Biochemist: The target is an autoinducer binding domain-containing protein from Tritonibacter mobilis, and the binder is a 66-residue minibinder.

Target: MHAPFDLMVDITEAPSLDAKYEIFSSFIEAEYGYVGVNYVLFTDTRSLQGIHSNHVSKRSGLPGEWREIYQRNNYARDDLGMRMGALAHQPILQSSFYRLLHEEKLPQNLARVVGGVRDFVSSGVVIPLEANGVRAVVGLYDTSGKIANHDARFERDRTIIQTLANHLYMCSD

Starting binder: MSRKELFLIAFVKQASRDSGKKMDIEDVSLDDLDKILDDNGLEEDFKEDLKETFVEYLKSKEEDDE

In silico complex, binder last:
């Protein structure tokens, strides 16, 4: 029951962004079962539709196989999750993107990326973060398939998870 | 500020954003906090710990004002 309190201080005191990310990612995996944590910092919002060239830093816990496919095919240009994470003010469930794909409501370029990541990620959430005019996105993903009933569990846990993610962002100068 | 107070302040701020209600920790009653904790499905031991922290935070703030 004391883990969230200690986590916030540990993130604050960690000496680097890599260390802060690892502390956050390890806790999220241990407490909530996500195996796959993305953390992306942006310098401004003017280029969010072409965002891969404008982020300050990106850390990804997604499988290397997916990251290779993503880079090789320039999926950053057509990443709906990244676009919506950069523009939204509330978390977006990964299942919402999969529903759009299933309902054939996505243009082909976006459908390719959503369909591609579905092979690696069964569920998850994209969490937009904003403070002081700098925007960040945290993606929490289930790459192991072990999170039963993810969307309902996230709805239960979302305030704590977002509190911790915002703390990571506030400490990421 | 203690580790628990840091979390409490950040948690109330996040709950404010989620509800759309503008809430500052200093304007939140214990009854308000109890409702926020119940609405977020937190474990009973965790809720009790946060409520104790809240009471101690308010007490320390009143002592500083004197």
């Amino acid at each position: 029951m004391h883990a969230p309190f200690d986590l916030m201080v540990d993130i604050t005191e960690a000496p680097s962004l890599d260390a802060k990310y690892e502390i956050f990612s390890s806790f999220i995996e241990a407490e909530y079962g996500y195996v796959g944590v993305n953390y992306v910092l942006f310098t401004d919002t003017r280029s969010l539709q072409g965002i891969h060239s404008n982020h300050v830093s990106k850390r990804s816990g997604l499988p290397g196989e997916w990251r290779e496919i993503y880079q090789r095919n320039n999926y950053a240009r057509d990443d709906l999750g990244m676009r919506m994470g950069a523009l939204a003010h509330q978390p977006i469930l990964q299942s919402s993107f999969y529903r759009l794909l299933h309902e054939e409501k996505l243009p082909q370029n976006l459908a390719r990326v959503v369909g591609g990541v579905r092979d690696f990620v069964s569920s998850g959430v994209v969490i937009p973060l904003e403070a002081n005019g700098v925007r960040a996105v945290v993606g929490l993903y289930d790459t192991s398939g072990k999170i039963a009933n993810h969307d309902a569990r996230f709805e239960r846990d979302r305030t704590i998870i977002q509190t911790l993610a915002n703390h990571l962002y506030m400490c990421s100068d | 500020m203690s580790r628990k107070e840091l979390f409490l302040i950040a948690f109330v701020k996040q709950a404010s954003r989620d509800s759309g209600k503008k809430m500052d920790i200093e304007d939140v009653s214990l009854d308000d906090l109890d409702k926020i904790l119940d609405d977020n499905g937190l474990e009973e031991d965790f809720k009790e710990d946060l409520k104790e922290t809240f009471v101690e935070y308010l007490k320390s703030k009143e002592e500083d004002d004197e």

How does it sit?

Structural biologist: Its first helix lies across the target's N-terminal helix and a helix near the C-terminus. Binder R3, K4, F7, F46 and L50 gather around target F5, while F11, Q14, D18, N40 and L42 meet the stretch around target T159 and I160. Every structure and outcome here is computed, with a prediction rather than an assay judging each variant.

Biochemist: What does R17K do? That first-helix arginine only grazes target Q90 and N166.

Structural biologist: Computed binding is essentially unchanged, so the start remains the running best. Lysine keeps the charge and still brushes Q90.

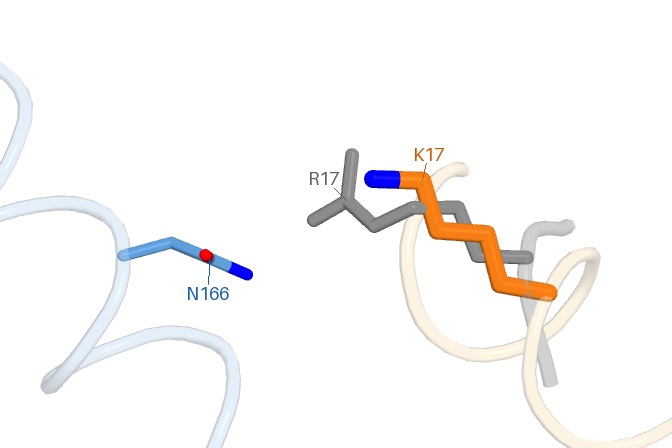
R17K near target N166, with the old side chain gray, the new one orange and target residues blue. In every panel, a dashed line is a polar contact in that particular model; the text counts only contacts that most of the models share.

Biochemist: And K4L/D49L? K4 rests against target F5, which D49 skims from the third helix.

Structural biologist: The pair is a poorer predicted binder, with no reliable placement. Both changes replace a charge with leucine, and either could be responsible.

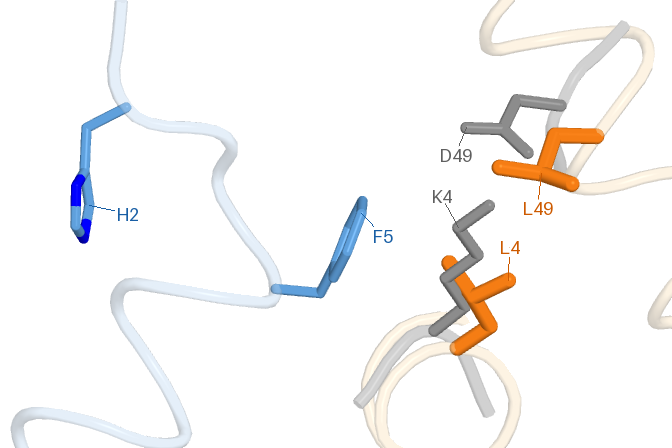
K4L/D49L with target H2 and F5.

Biochemist: F7 nestles among target P4, F5, M8 and T163. What happens with F7V?

Structural biologist: Computed binding goes down, and the pose is uncertain. Valine is probably too short to span both target helices as the ring does.

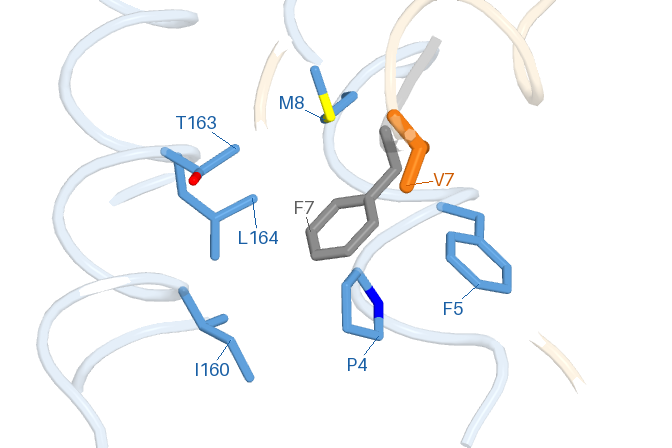
F7V laid onto the earlier pose, among target P4, F5, M8 and T163.

Biochemist: How about E43Q/D49E? E43, in a loop, touches target M1, and D49 is at the edge of target F5.

Structural biologist: It comes out about level, though without a trustworthy pose, so I can't say what these conservative replacements touch. The start stays.

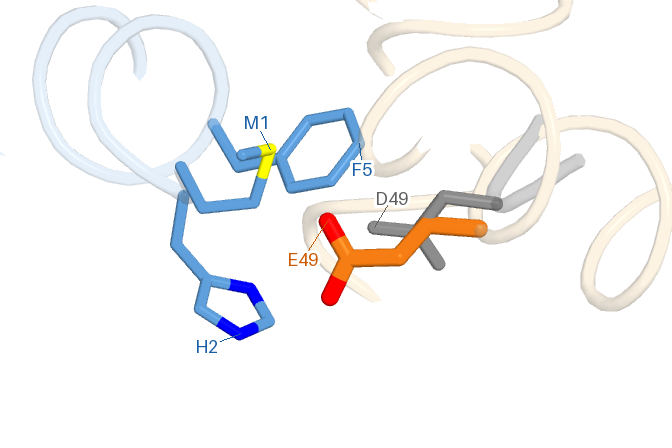
D49E near target M1, H2 and F5.

Biochemist: R3 lies against target F5 and V9 and forms a salt bridge with target D6, while K4 also contacts F5. What of R3M/K4N?

Structural biologist: That is predicted to weaken binding, and the placement is unclear. Methionine cannot make the salt bridge, a plausible cost, but K4N may contribute too.

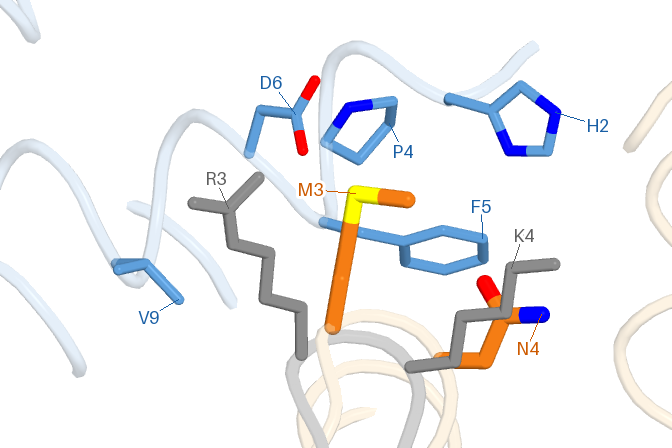
R3M/K4N laid onto the earlier pose, beside target F5, D6 and V9.

Biochemist: Q14 sits against target T159 and Q162 and hydrogen-bonds to N166. How does Q14K fare?

Structural biologist: It comes out behind, with no dependable pose. A charged amine may be a poor substitute for an amide that both donates and accepts hydrogen bonds.

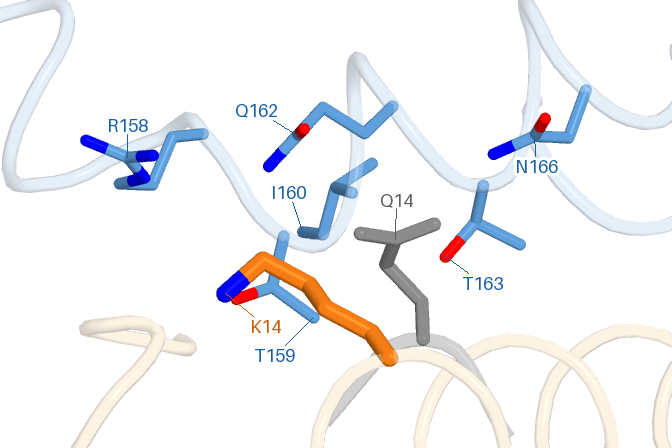
Q14K laid onto the earlier pose, near target T159, Q162 and N166.

Biochemist: And Q14L, at that same polar patch?

Structural biologist: Leucine is also expected to hurt, again leaving the pose unsettled. With both a charged and a nonpolar replacement behind, I infer that the patch prefers the neutral amide.

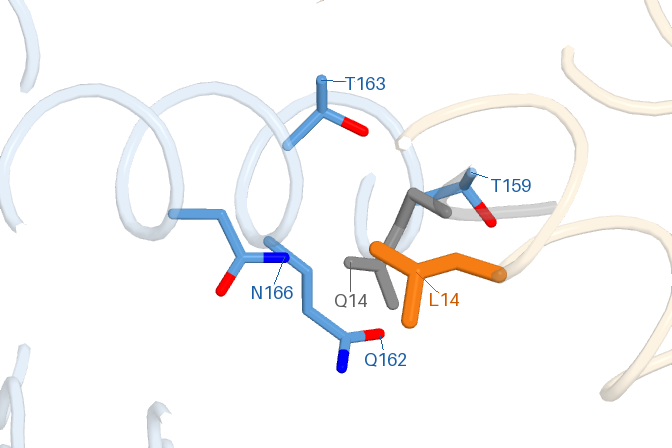
Q14L with target T159, Q162 and N166.

Biochemist: What about D18N/S19K, further along that helix? D18 hydrogen-bonds to target T159, and S19 has no lasting contact.

Structural biologist: Computed binding goes up sharply, making this the running best. N18 hydrogen-bonds to both target T159 and Q162, while K19 makes no stable contact. The amide's ability to donate a hydrogen bond is an attractive explanation, but the two changes aren't separated.

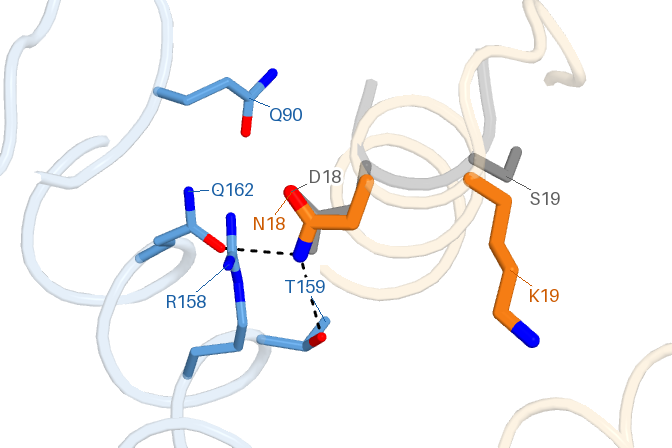
D18N/S19K near target T159 and Q162.

Biochemist: On that background, what does F11Y/F46L do? F11 covers target T159 and I160, and third-helix F46 meets target P4 and F5.

Structural biologist: The prediction hardly moves, and neither change is kept. Y11 holds the same contacts, while L46 retains only F5. Binder D49 settles against F5, and N40 lets go of T159, so gains and losses may cancel.

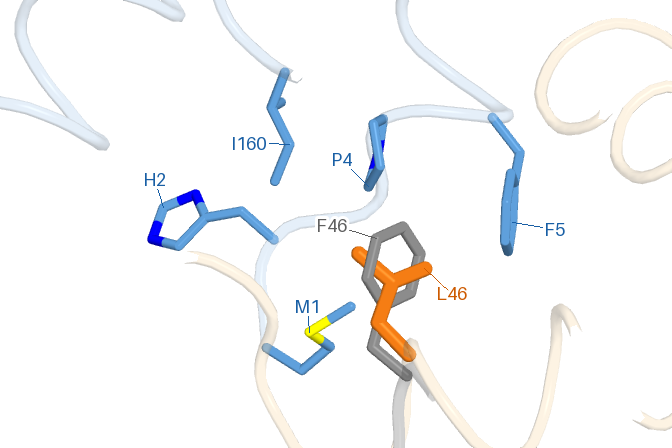
F46L near target P4 and F5.

Biochemist: And F7E/N40D? F7 occupies the patch around target P4, F5 and M8, and second-helix N40 hydrogen-bonds to target T159.

Structural biologist: It is a far poorer predicted binder and has no convincing pose. Burying a carboxylate among nonpolar side chains is probably costly, though D40 could share the blame.

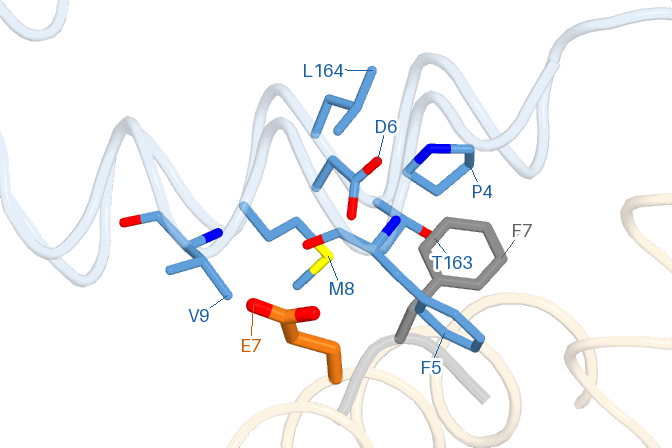
F7E among target P4, F5, M8 and T163.

Biochemist: F11Q/Q14F trades the places of a ring and an amide, where F11 contacts target T159 and I160 and Q14 contacts T159 and Q162. What follows?

Structural biologist: Computed binding falls steeply, and the binder can't be placed with confidence. The swap plausibly mismatches both sites, putting a polar group by I160 and a ring by Q162.

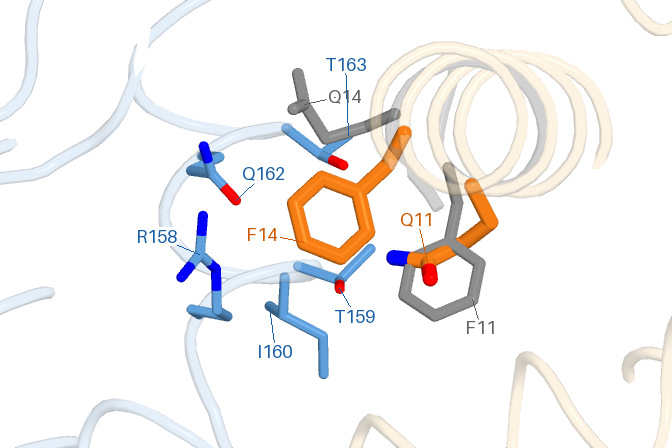
F11Q/Q14F laid onto the earlier pose, beside target T159, I160 and Q162.

Biochemist: G41 is in the loop after the second helix, with no persistent target contact. What about G41H?

Structural biologist: It is predicted to strengthen binding and becomes the running best. H41 lies against target R156, so it likely adds contact surface where glycine has no side chain to offer.

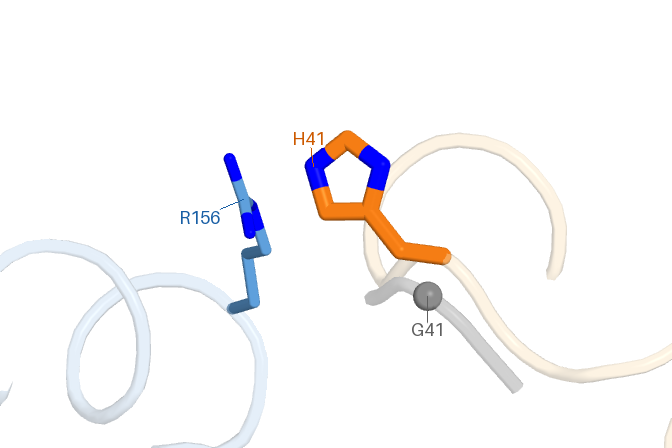
G41H beside target R156.

Biochemist: How does Q14L/N18T compare? Both existing amides engage target T159 and Q162, and Q14 also hydrogen-bonds to N166.

Structural biologist: It lands far behind in the prediction, its pose unresolved. Q14L already looks unfavorable alone, and threonine may be too short to reproduce N18's hydrogen bonds.

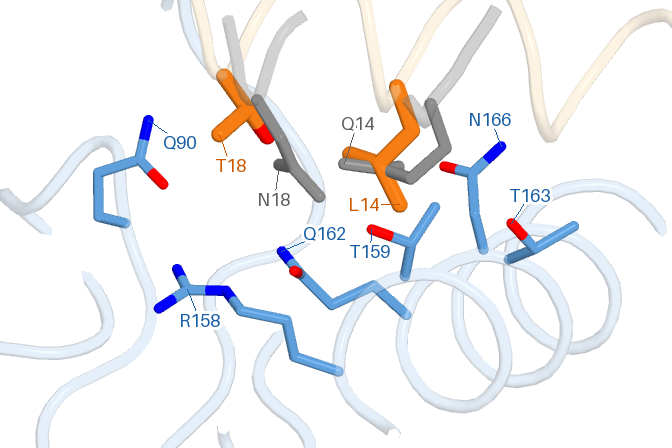
Q14L/N18T near target T159, Q162 and N166.

Biochemist: And F7W/N18L? F7 touches target P4, F5, M8 and T163, while N18 bonds to T159 and Q162.

Structural biologist: That is expected to hurt badly, and no reliable pose emerges. Tryptophan may crowd the site, and leucine's side chain cannot hydrogen-bond. Their shares are unknown.

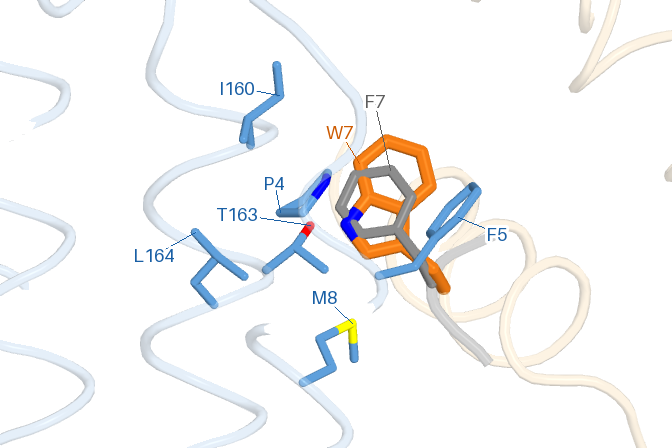
F7W among target P4, F5, M8 and T163.

Biochemist: What of L6F/F7L? Binder L6 leans on target M8, beside F7 in its usual place.

Structural biologist: Computed binding drops heavily. Binder F6 keeps M8 and adds target H167, but L7 loses T163 while holding P4, F5 and M8. Binder F46 gains target I160, and R3 leaves F5. Leucine may underfill the site, with the neighboring ring unable to compensate.

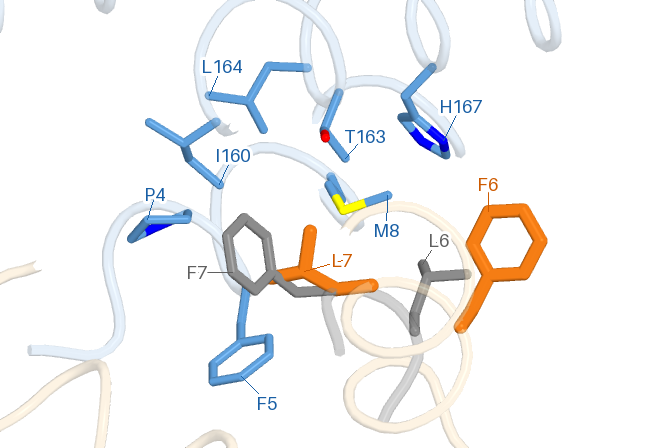
L6F/F7L near target P4, F5, M8, T163 and H167.

Biochemist: And F7L/F11Y, with F7 reaching target T163 and F11 over T159 and I160?

Structural biologist: This too is a much poorer predicted binder. Y11 preserves its contacts, while L7 again misses T163. F11Y appears in an earlier neutral pair, so suspicion falls on F7L, although it never comes alone.

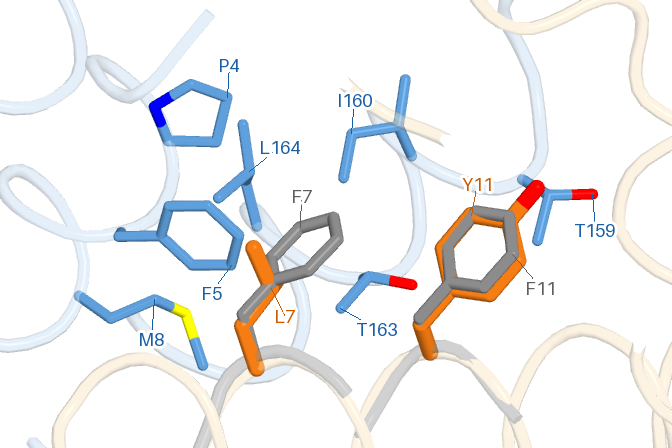
F7L/F11Y with target P4, F5, M8, T159, I160 and T163.

Biochemist: What does R17K/F46M give? Here R17 just brushes target N166, and F46 contacts target M1, P4 and F5.

Structural biologist: It comes out ahead and is the new running best. K17 grazes target Q90, and M46 keeps P4 and F5 but loses M1. R17K alone is neutral in the starting design, which hints that flexible methionine fits better, but the contacts don't explain the gain.

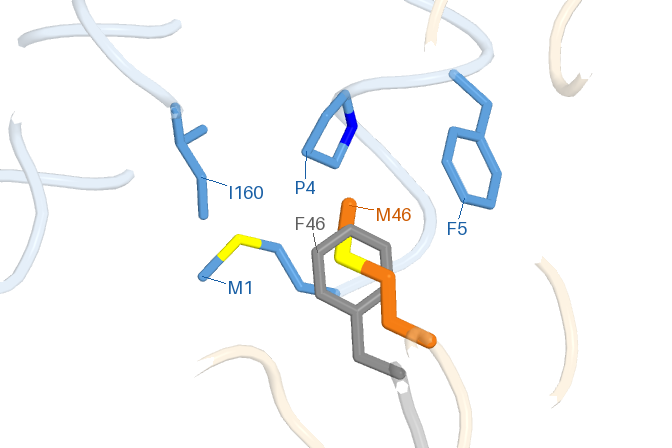
F46M near target M1, P4 and F5.

Biochemist: And A10G/S60D? A10 lightly touches target M8 and T163, while S60, in the third helix, has no regular contact.

Structural biologist: Predicted binding stays much the same, so neither is carried forward. G10 still skims T163, D60 stays off the interface, and binder R3 picks up target V9. Both changed positions seem peripheral.

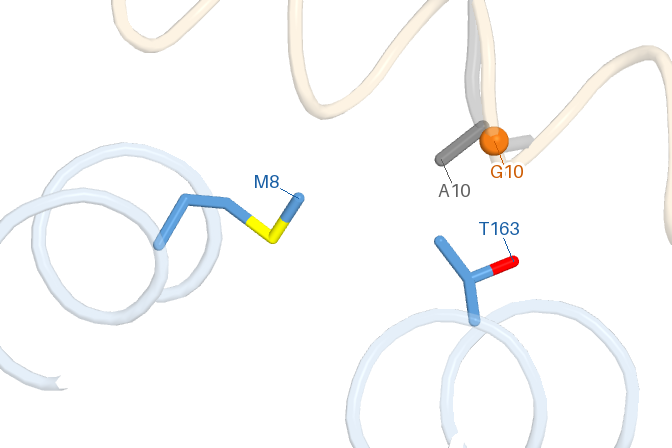
A10G near target M8 and T163.

Biochemist: Which design is best overall?

Structural biologist: The one carrying R17K/D18N/S19K/G41H/F46M. It is a far better predicted binder than the start, with a confidently modelled interface in which binder D45 and D49 also hydrogen-bond to target H2.

Final binder: MSRKELFLIAFVKQASKNKGKKMDIEDVSLDDLDKILDDNHLEEDMKEDLKETFVEYLKSKEEDDE

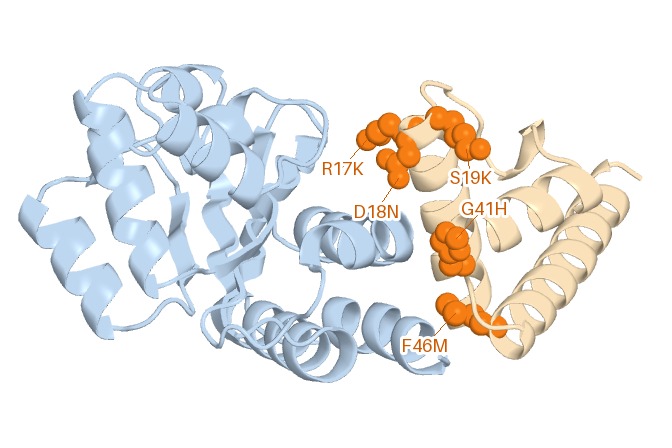
The final complex, with the target pale blue, the binder pale orange and side chains that differ from the start as orange spheres.

Biochemist: So what does this target want from a binder?

Structural biologist: The predictions favor a nonpolar core with polar edges. Phenylalanine at binder position 7 bridges target P4, F5 and M8 to T163 and L164. An aromatic ring at 11 covers target I160, and methionine at 46 suits P4 and F5. Neutral amides at 14, 18 and 40 match the surface around target T159 and Q162, histidine at 41 reaches target R156, and arginine at 3 pairs with target D6.

They argue against shrinking F7 or making Q14 charged or nonpolar. Less certainly, because those changes come in pairs, they disfavor enlarging or charging position 7, making 11 polar, replacing N18, or removing the positive charges at 3 and 4.